# Side-chain swaps in a nanobody against a Streptomyces nuclear transport factor 2 family protein

The nanobody covered a surface built mostly from β-strands on its target, a nuclear transport factor 2 family protein from Streptomyces. Arginine and lysine side chains lay there alongside hydrophobic and acidic patches and exposed backbone. All structures and outcomes described here were computed, and none came from measurement.

Target sequence: MPTADATAPTGLREAHRACLDAEIEGDTTTLEGLLAEDFTLTHVTGYVQPKAEWLAQMRQGRFVYHSIEEKDTAFDVDDDGTARLTARTLADATVYGTRADWRLGLATVYACHDDAWVATDRRRHLVIRAAGLVGA

Starting nanobody sequence: EVQLVESGGGVVQPGGSLRLSCAASGFTVSDYDMSWVRQAPGKGPEWVSSIFRRGGLLLYADSVKGRFTISRDNSKNTLYLQMNSLRPEDTALYYCAKEDKEEHEFTYSSQGTLVTVSS

Folding the sequences together gives this model.
Amino acid sequence: MPTADATAPTGLREAHRACLDAEIEGDTTTLEGLLAEDFTLTHVTGYVQPKAEWLAQMRQGRFVYHSIEEKDTAFDVDDDGTARLTARTLADATVYGTRADWRLGLATVYACHDDAWVATDRRRHLVIRAAGLVGA
Amino acid sequence: EVQLVESGGGVVQPGGSLRLSCAASGFTVSDYDMSWVRQAPGKGPEWVSSIFRRGGLLLYADSVKGRFTISRDNSKNTLYLQMNSLRPEDTALYYCAKEDKEEHEFTYSSQGTLVTVSS
């Protein structure tokens, strides 16, 4: 099947929404079950943060997600039963005590095991676009 | 009418320093999150650093942290990148980029300024 927003695999959109809702609510108990044991979060800086560290820092108030708005959500399903979900996000978040509007591209890899989707890897990057070519 | 003009690039030896400038017109720099982006030959654009209007937050890619400093001078409507301890892998065309509040992204549209680090 072509990778389009309207044709997401069964359950994938729900798993993603549950992750976002748990992040916004700071619900690390729910997140624990939605993330693979070896899940990592790669930050815009390049730091690869282990699952346990990220969840502990959320409990400590070092990551507080006040809101997350997504647009252009899309997915691509691989032959091995994994799916890659991408979106452009605007997150109002406090990170290490500093609140900012984070304009982040999001790529999350989900794997389906026993009819449940869990996130195995997430990357965040600043979304950068060349608006026009110099010398055009 | 938004324009960003980068300057300050050049050829420098490893370990050297350069200060890049980005003169902005058509908007007030302090009203927007601003970024530096670089593109090495044969590679895609790479984010380098951002300065956020809210809270004064400064953010750096791990590859440049401790060596590069982003700043702005609001009286001159200019963004800066101070680059110290330059390495050959810093060789790239450098652009400044302005947030696009509606598209949740940073955009650049200028010629950039070329930094070459070589012995």
């Amino acid at each position: 099947m072509p990778t389009a927003d309207a044709t997401a695999p069964t359950g994938l959109r729900e798993a993603h929404r549950a992750c976002l809702d748990a992040e916004i609510e700071g619900d690390t108990t729910t997140l624990e079950g939605l993330l693979a044991e070896d899940f990592t979060l790669t930050h815009v800086t390049g730091y690869v943060q282990p699952k346990a560290e990220w969840l502990a820092q959320m409990r400590q108030g070092r990551f507080v997600y006040h809101s997350i708005e997504e647009k252009d959500t899309a997915f691509d399903v691989d032959d091995d039963g994994t799916a890659r979900l991408t979106a452009r996000t605007l997150a109002d978040a406090t990170v290490y005590g500093t609140r900012a509007d984070w304009r982040l591209g999001l790529a999350t890899v989900y794997a389906c095991h026993d009819d449940a989707w869990v996130a195995t890897d997430r990357r965040r990057h600043l979304v950068i676009r060349a608006a026009g070519l110099v010398g055009a | 009418e938004v324009q960003l003009v980068e300057s300050g690039g050049g050829v420098v030896q490893p370990g050297g320093s350069l200060r890049l400038s980005c003169a902005a017109s058509g908007f007030t720099v302090s009203d927007y999150d601003m970024s530096w982006v670089r593109q090495a030959p044969g590679k895609g654009p790479e984010w380098v650093s951002s300065i956020f209007r809210r809270g004064g937050l400064l953010l750096y890619a791990d590859s440049v942290k401790g060596r590069f400093t982003i700043s702005r001078d609001n009286s001159k409507n200019t963004l800066y990148l101070q680059m110290n301890s330059l390495r050959p892998e810093d060789t790239a065309l450098y652009y400044c980029a302005k947030e696009d509040k509606e598209e949740h992204e940073f955009t650049y549209s200028s010629q950039g300024t070329l930094v070459t680090v070589s012995s």

Numbering runs sequentially along each chain, without an antibody scheme. In the starting model, binder Phe106 and Tyr108, in the third complementarity-determining region (CDR3), formed backbone hydrogen bonds along target Val127, Arg129 and Ala131. Acidic binder residues paired with target Arg88, Arg103 and Arg129, while CDR2 lay over target Trp102. Each mutant was made from, and compared with, the current lead, initially this design.

## E102D

Shortening Glu102 in CDR3 to aspartate left the ranking about the same. Both residues hydrogen-bonded to target Lys71 through their backbone, an interaction that need not depend on side-chain length.

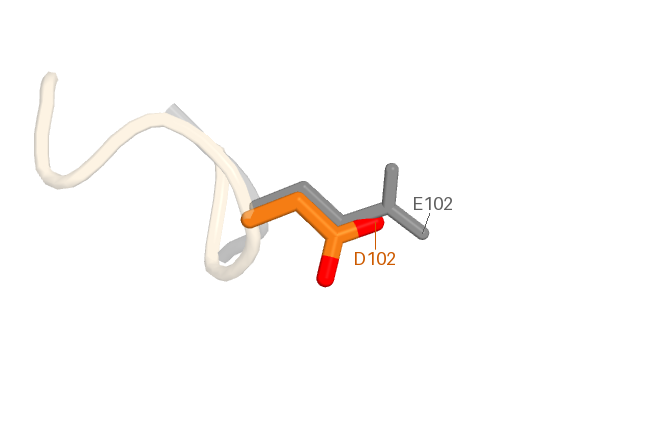
The E102D swap, with the old side chain gray and the new one orange; target residues, blue in close-ups, are here too distant to be drawn. In every panel, a dashed line is a polar contact in that particular model; only those that persist from model to model count as bonds in the text.

## E103D

The same swap at the next binder position had no clear predicted effect. Asp103 kept the backbone hydrogen bond to target Arg88, but its salt bridge moved from that arginine to target Lys71, plausibly an even trade.

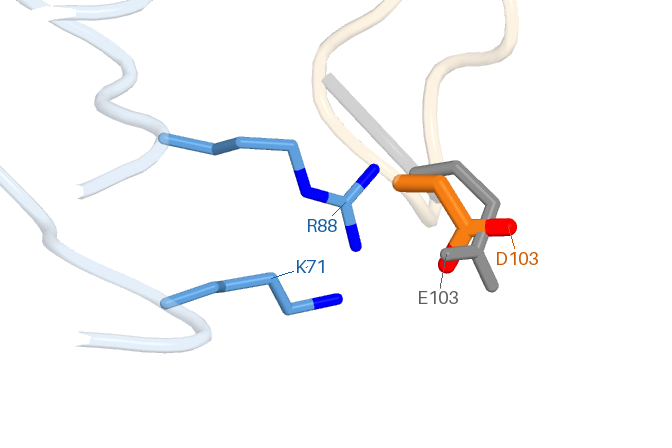
E103D beside target Lys71 and Arg88.

## R54K

With lysine replacing Arg54 in CDR2, the mutant matched the current lead in silico. The salt bridge to target Asp101 survived, whereas the bridge to Asp92 and the contact with Arg99 disappeared. Relief of charge repulsion from that target arginine may have offset the losses.

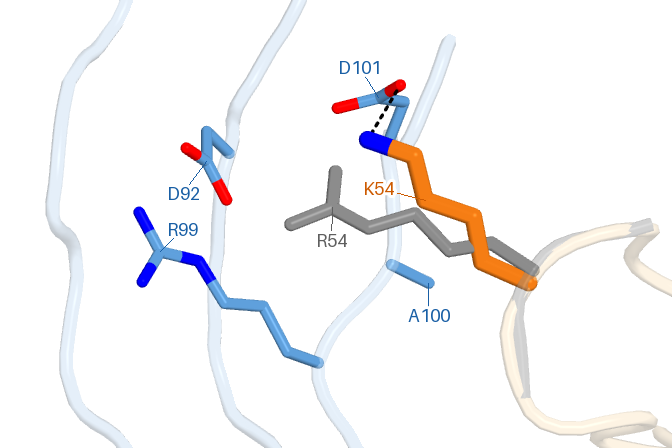
R54K with target Asp92, Arg99, Ala100 and Asp101.

## L57G and L59M

Glycine at position 57 and methionine at 59, in and just after CDR2, together ranked level with the current lead. Gly57 gave up leucine's contact with target Trp102 and only grazed Thr98. Met59 kept target Thr45 and Trp102 and added Val44, so loss and gain may have cancelled.

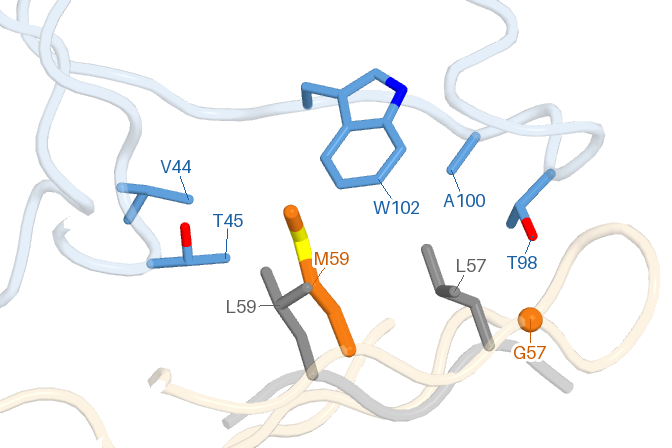
L57G and L59M near target Val44, Thr45, Thr98 and Trp102.

## H104K

Exchanging His104 in CDR3 for lysine was predicted to leave binding essentially unchanged. Histidine had rested against target Lys71, Thr89 and Leu90. Lysine lost Thr89 but retained the others, probably through the hydrocarbon part of its side chain.

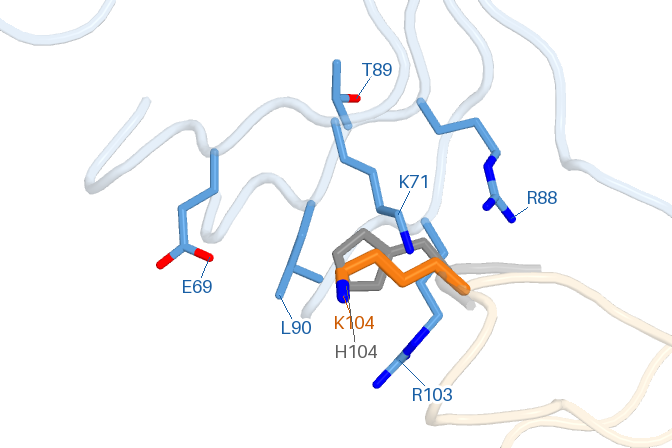
H104K amid target residues including Lys71, Thr89 and Leu90.

## T107D

Aspartate in place of Thr107, late in CDR3, made little difference in silico. Threonine had leaned on target Arg129, while aspartate hardly reached it despite their opposite charges.

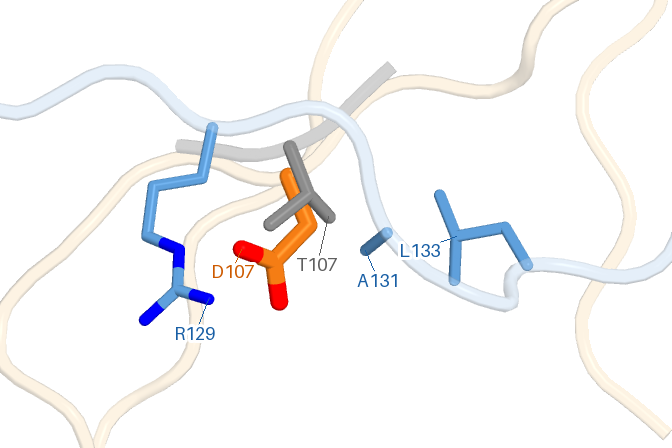
T107D with target Arg129, Ala131 and Leu133.

## E99N

Neutralizing Glu99, early in CDR3, to asparagine did not appreciably shift the ranking. Its salt bridge to target Arg103 vanished, and binder Glu103 lost its bonds to target Arg88. The contacts did not explain why these losses were tolerated.

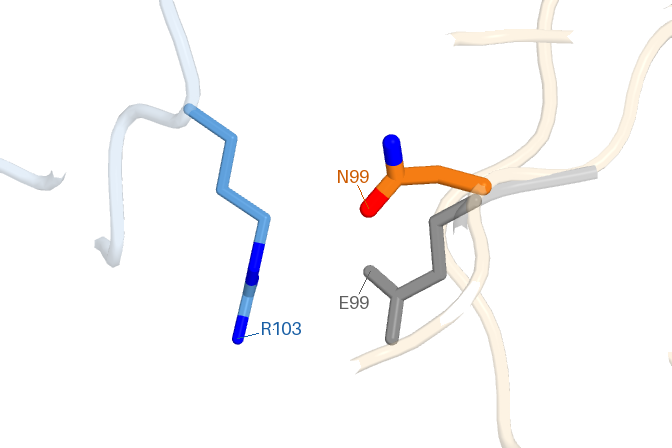
E99N next to target Arg103.

## E102Y

The mutant with tyrosine at CDR3 position 102 underperformed the current lead by a wide margin in silico. Glutamate had made a backbone hydrogen bond to target Lys71, but the mutant could not be placed reliably on the target. Since aspartate was tolerated, added bulk or lost negative charge were possible, unconfirmed causes.

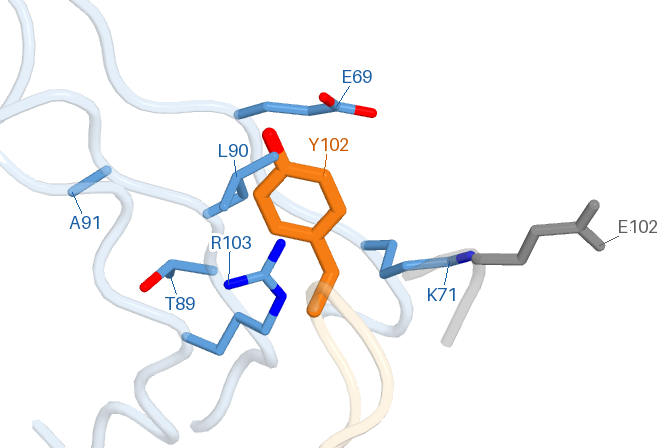
E102Y superimposed on the earlier design's pose, with target residues including Glu69, Lys71 and Arg103.

## T107L

Leucine at binder position 107 ranked alongside threonine. It lay against target Arg129 as before, and its larger hydrophobic surface found no new partner.

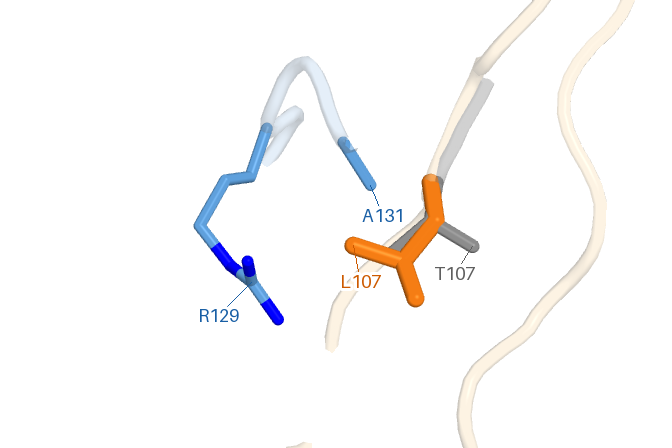
T107L beside target Arg129 and Ala131.

## H104F

Swapping binder His104 for phenylalanine was predicted neither to stabilize nor to destabilize the complex. The ring kept target Lys71, Thr89 and Leu90 and also reached Glu69 and Arg88. Broader contact alone was evidently insufficient.

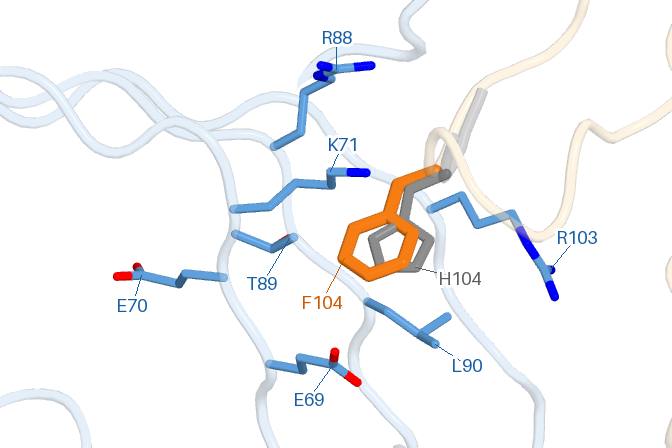
H104F with target Glu69 to Lys71, Arg88 to Leu90, and Arg103.

## T107V

Valine in place of binder Thr107 was predicted to improve binding, and this mutant displaced the starting design as the current lead. Val107 kept contact with target Arg129 and added Ala131. Valine has threonine's shape with a methyl replacing the hydroxyl, and because leucine had brought no gain, compactness probably mattered along with nonpolar character.

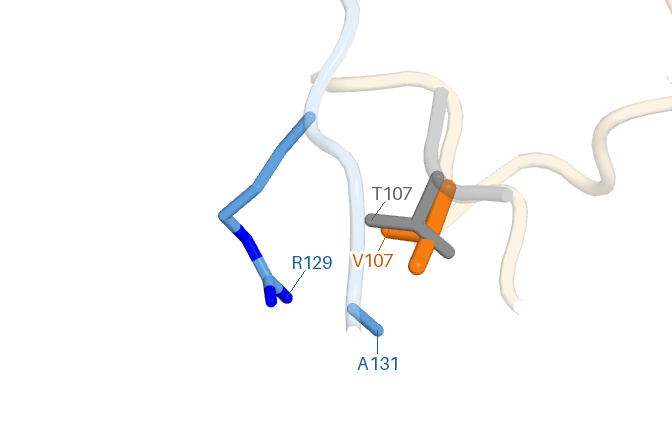
T107V with target Arg129 and Ala131.

## H104K and V107D

Combining lysine at 104 with aspartate at 107 gave a mutant that ranked lower. Binder His104 had touched target Lys71, Thr89, Leu90 and, in the current lead, Arg103; lysine kept only Lys71 and Leu90. Asp107 traded valine's contacts with target Arg129 and Ala131 for a salt bridge to Arg129. Each new residue had been neutral in the starting design, so losing valine was a likely cause, although this mutant did not isolate it.

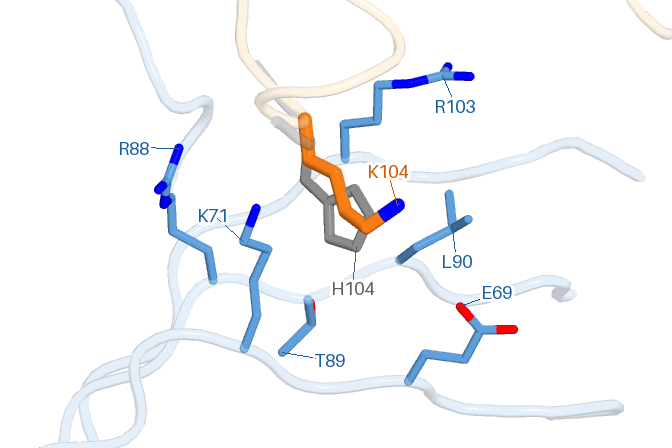
The H104K swap of the double mutant, with target residues including Lys71, Leu90 and Arg103.

## E105A

Trimming Glu105 in CDR3 to alanine left predicted binding much as it was. Salt bridges to target Arg88 and Arg129 were lost, but alanine still sat against Val127 and Arg129. The bridges may have contributed little, as is common for ion pairs that compete with water.

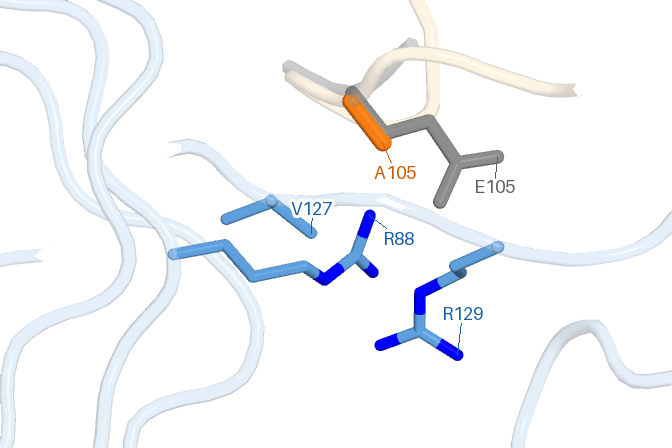
E105A near target Arg88, Val127 and Arg129.

## V107E

Glutamate at binder position 107 was predicted to impair binding. It preserved valine's contacts with target Arg129 and Ala131 and added a salt bridge to Arg129, so contacts alone did not account for the result. The cost of partly stripping water from a carboxylate may have outweighed the pairing.

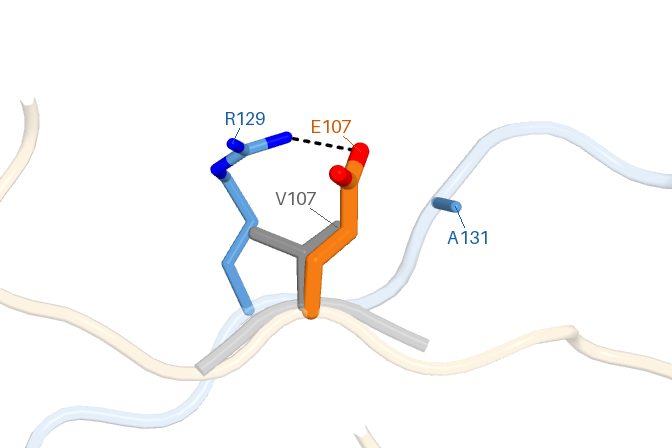
V107E alongside target Arg129 and Ala131.

## K101W

Replacing Lys101 in CDR3 with tryptophan produced a mutant that underperformed in silico. Either side chain merely brushed target Arg103. The large ring thus gained no surface to rest on, though the reason for the decline remained unclear.

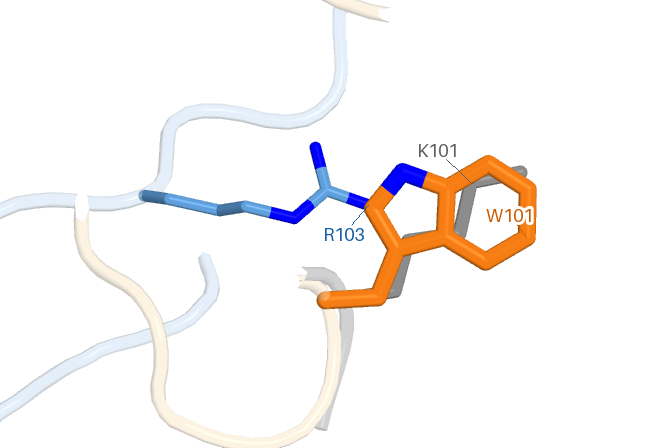
K101W with target Arg103.

## H104W

With tryptophan at binder position 104, the mutant far outperformed the current lead in silico and took its place. Trp104 retained histidine's contacts with target Lys71, Thr89, Leu90 and Arg103 and extended to Glu69, Glu70 and Arg88. The gain came even though binder Glu103 lost its salt bridges. The broad indole probably covered these neighboring strands, and the hydrocarbon stems of their charged residues, more fully than phenylalanine had in the starting design.

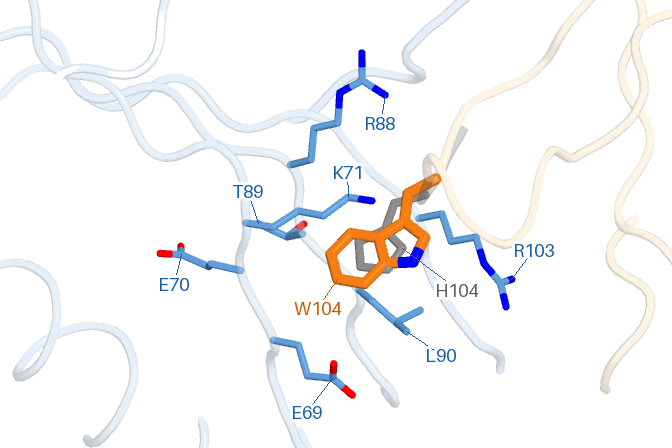
H104W with target Glu69 to Lys71, Arg88 to Leu90, and Arg103.

## R53A and L57V

Alanine at 53 and valine at 57, both in CDR2, were together predicted to stabilize the complex, and both were kept. Binder Arg53, originally salt-bridged to target Asp101, made only a glancing contact by this stage, and alanine had no consistent partner. Val57 stayed on target Trp102 while releasing Thr98, and binder Trp47 regained a contact with target Ile128 that had lapsed with H104W. Removing an underused positive charge near a basic surface may have helped, but neither swap was tested alone.

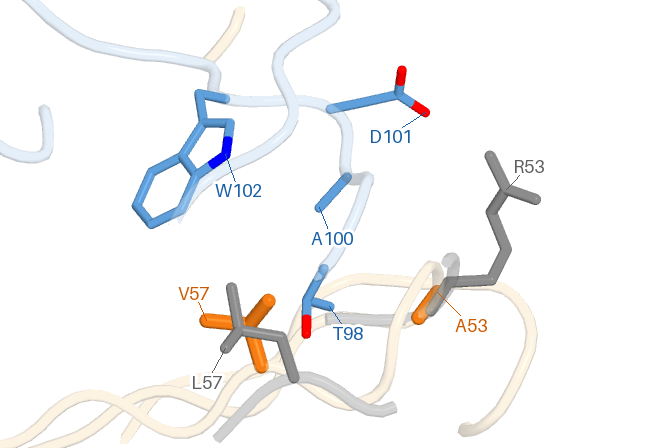
R53A and L57V with target Thr98, Ala100, Asp101 and Trp102.

## The design carrying R53A, L57V, H104W and T107V

The best design overall carried these four swaps, ranked far higher than the starting nanobody and had a confidently predicted interface.

Final nanobody sequence: EVQLVESGGGVVQPGGSLRLSCAASGFTVSDYDMSWVRQAPGKGPEWVSSIFARGGVLLYADSVKGRFTISRDNSKNTLYLQMNSLRPEDTALYYCAKEDKEEWEFVYSSQGTLVTVSS

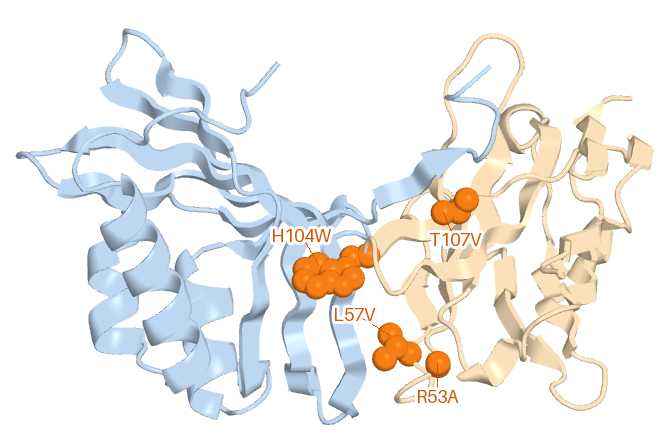
The whole final complex, with the target pale blue, the binder pale orange and the side chains that differ from the start as orange spheres.

## What the predictions favored

CDR3 carried much of the modelled interface. The predictions favored tryptophan at binder position 104, spanning the target strands around Lys71 and Leu90, and compact, nonpolar valine at 107, beside target Arg129 and Ala131. In CDR2 they favored alanine at 53 together with valine at 57.

Several other contacts persisted without being tested by a swap. Binder Phe106 and Tyr108 paired with the target backbone from Val127 to Ala131, binder Val37 and Trp47 covered target Ile128, binder Phe52 met target Trp102, and binder Asp33 formed a salt bridge with target Arg103.

The predictions disfavored tyrosine at binder position 102, where either acidic residue served, as well as tryptophan at 101 and an acid in place of Val107. Although this surface was rich in arginine, adding a salt bridge brought no predicted benefit, and several could be removed without evident cost. The models instead favored nonpolar side chains sized to the patch beneath them.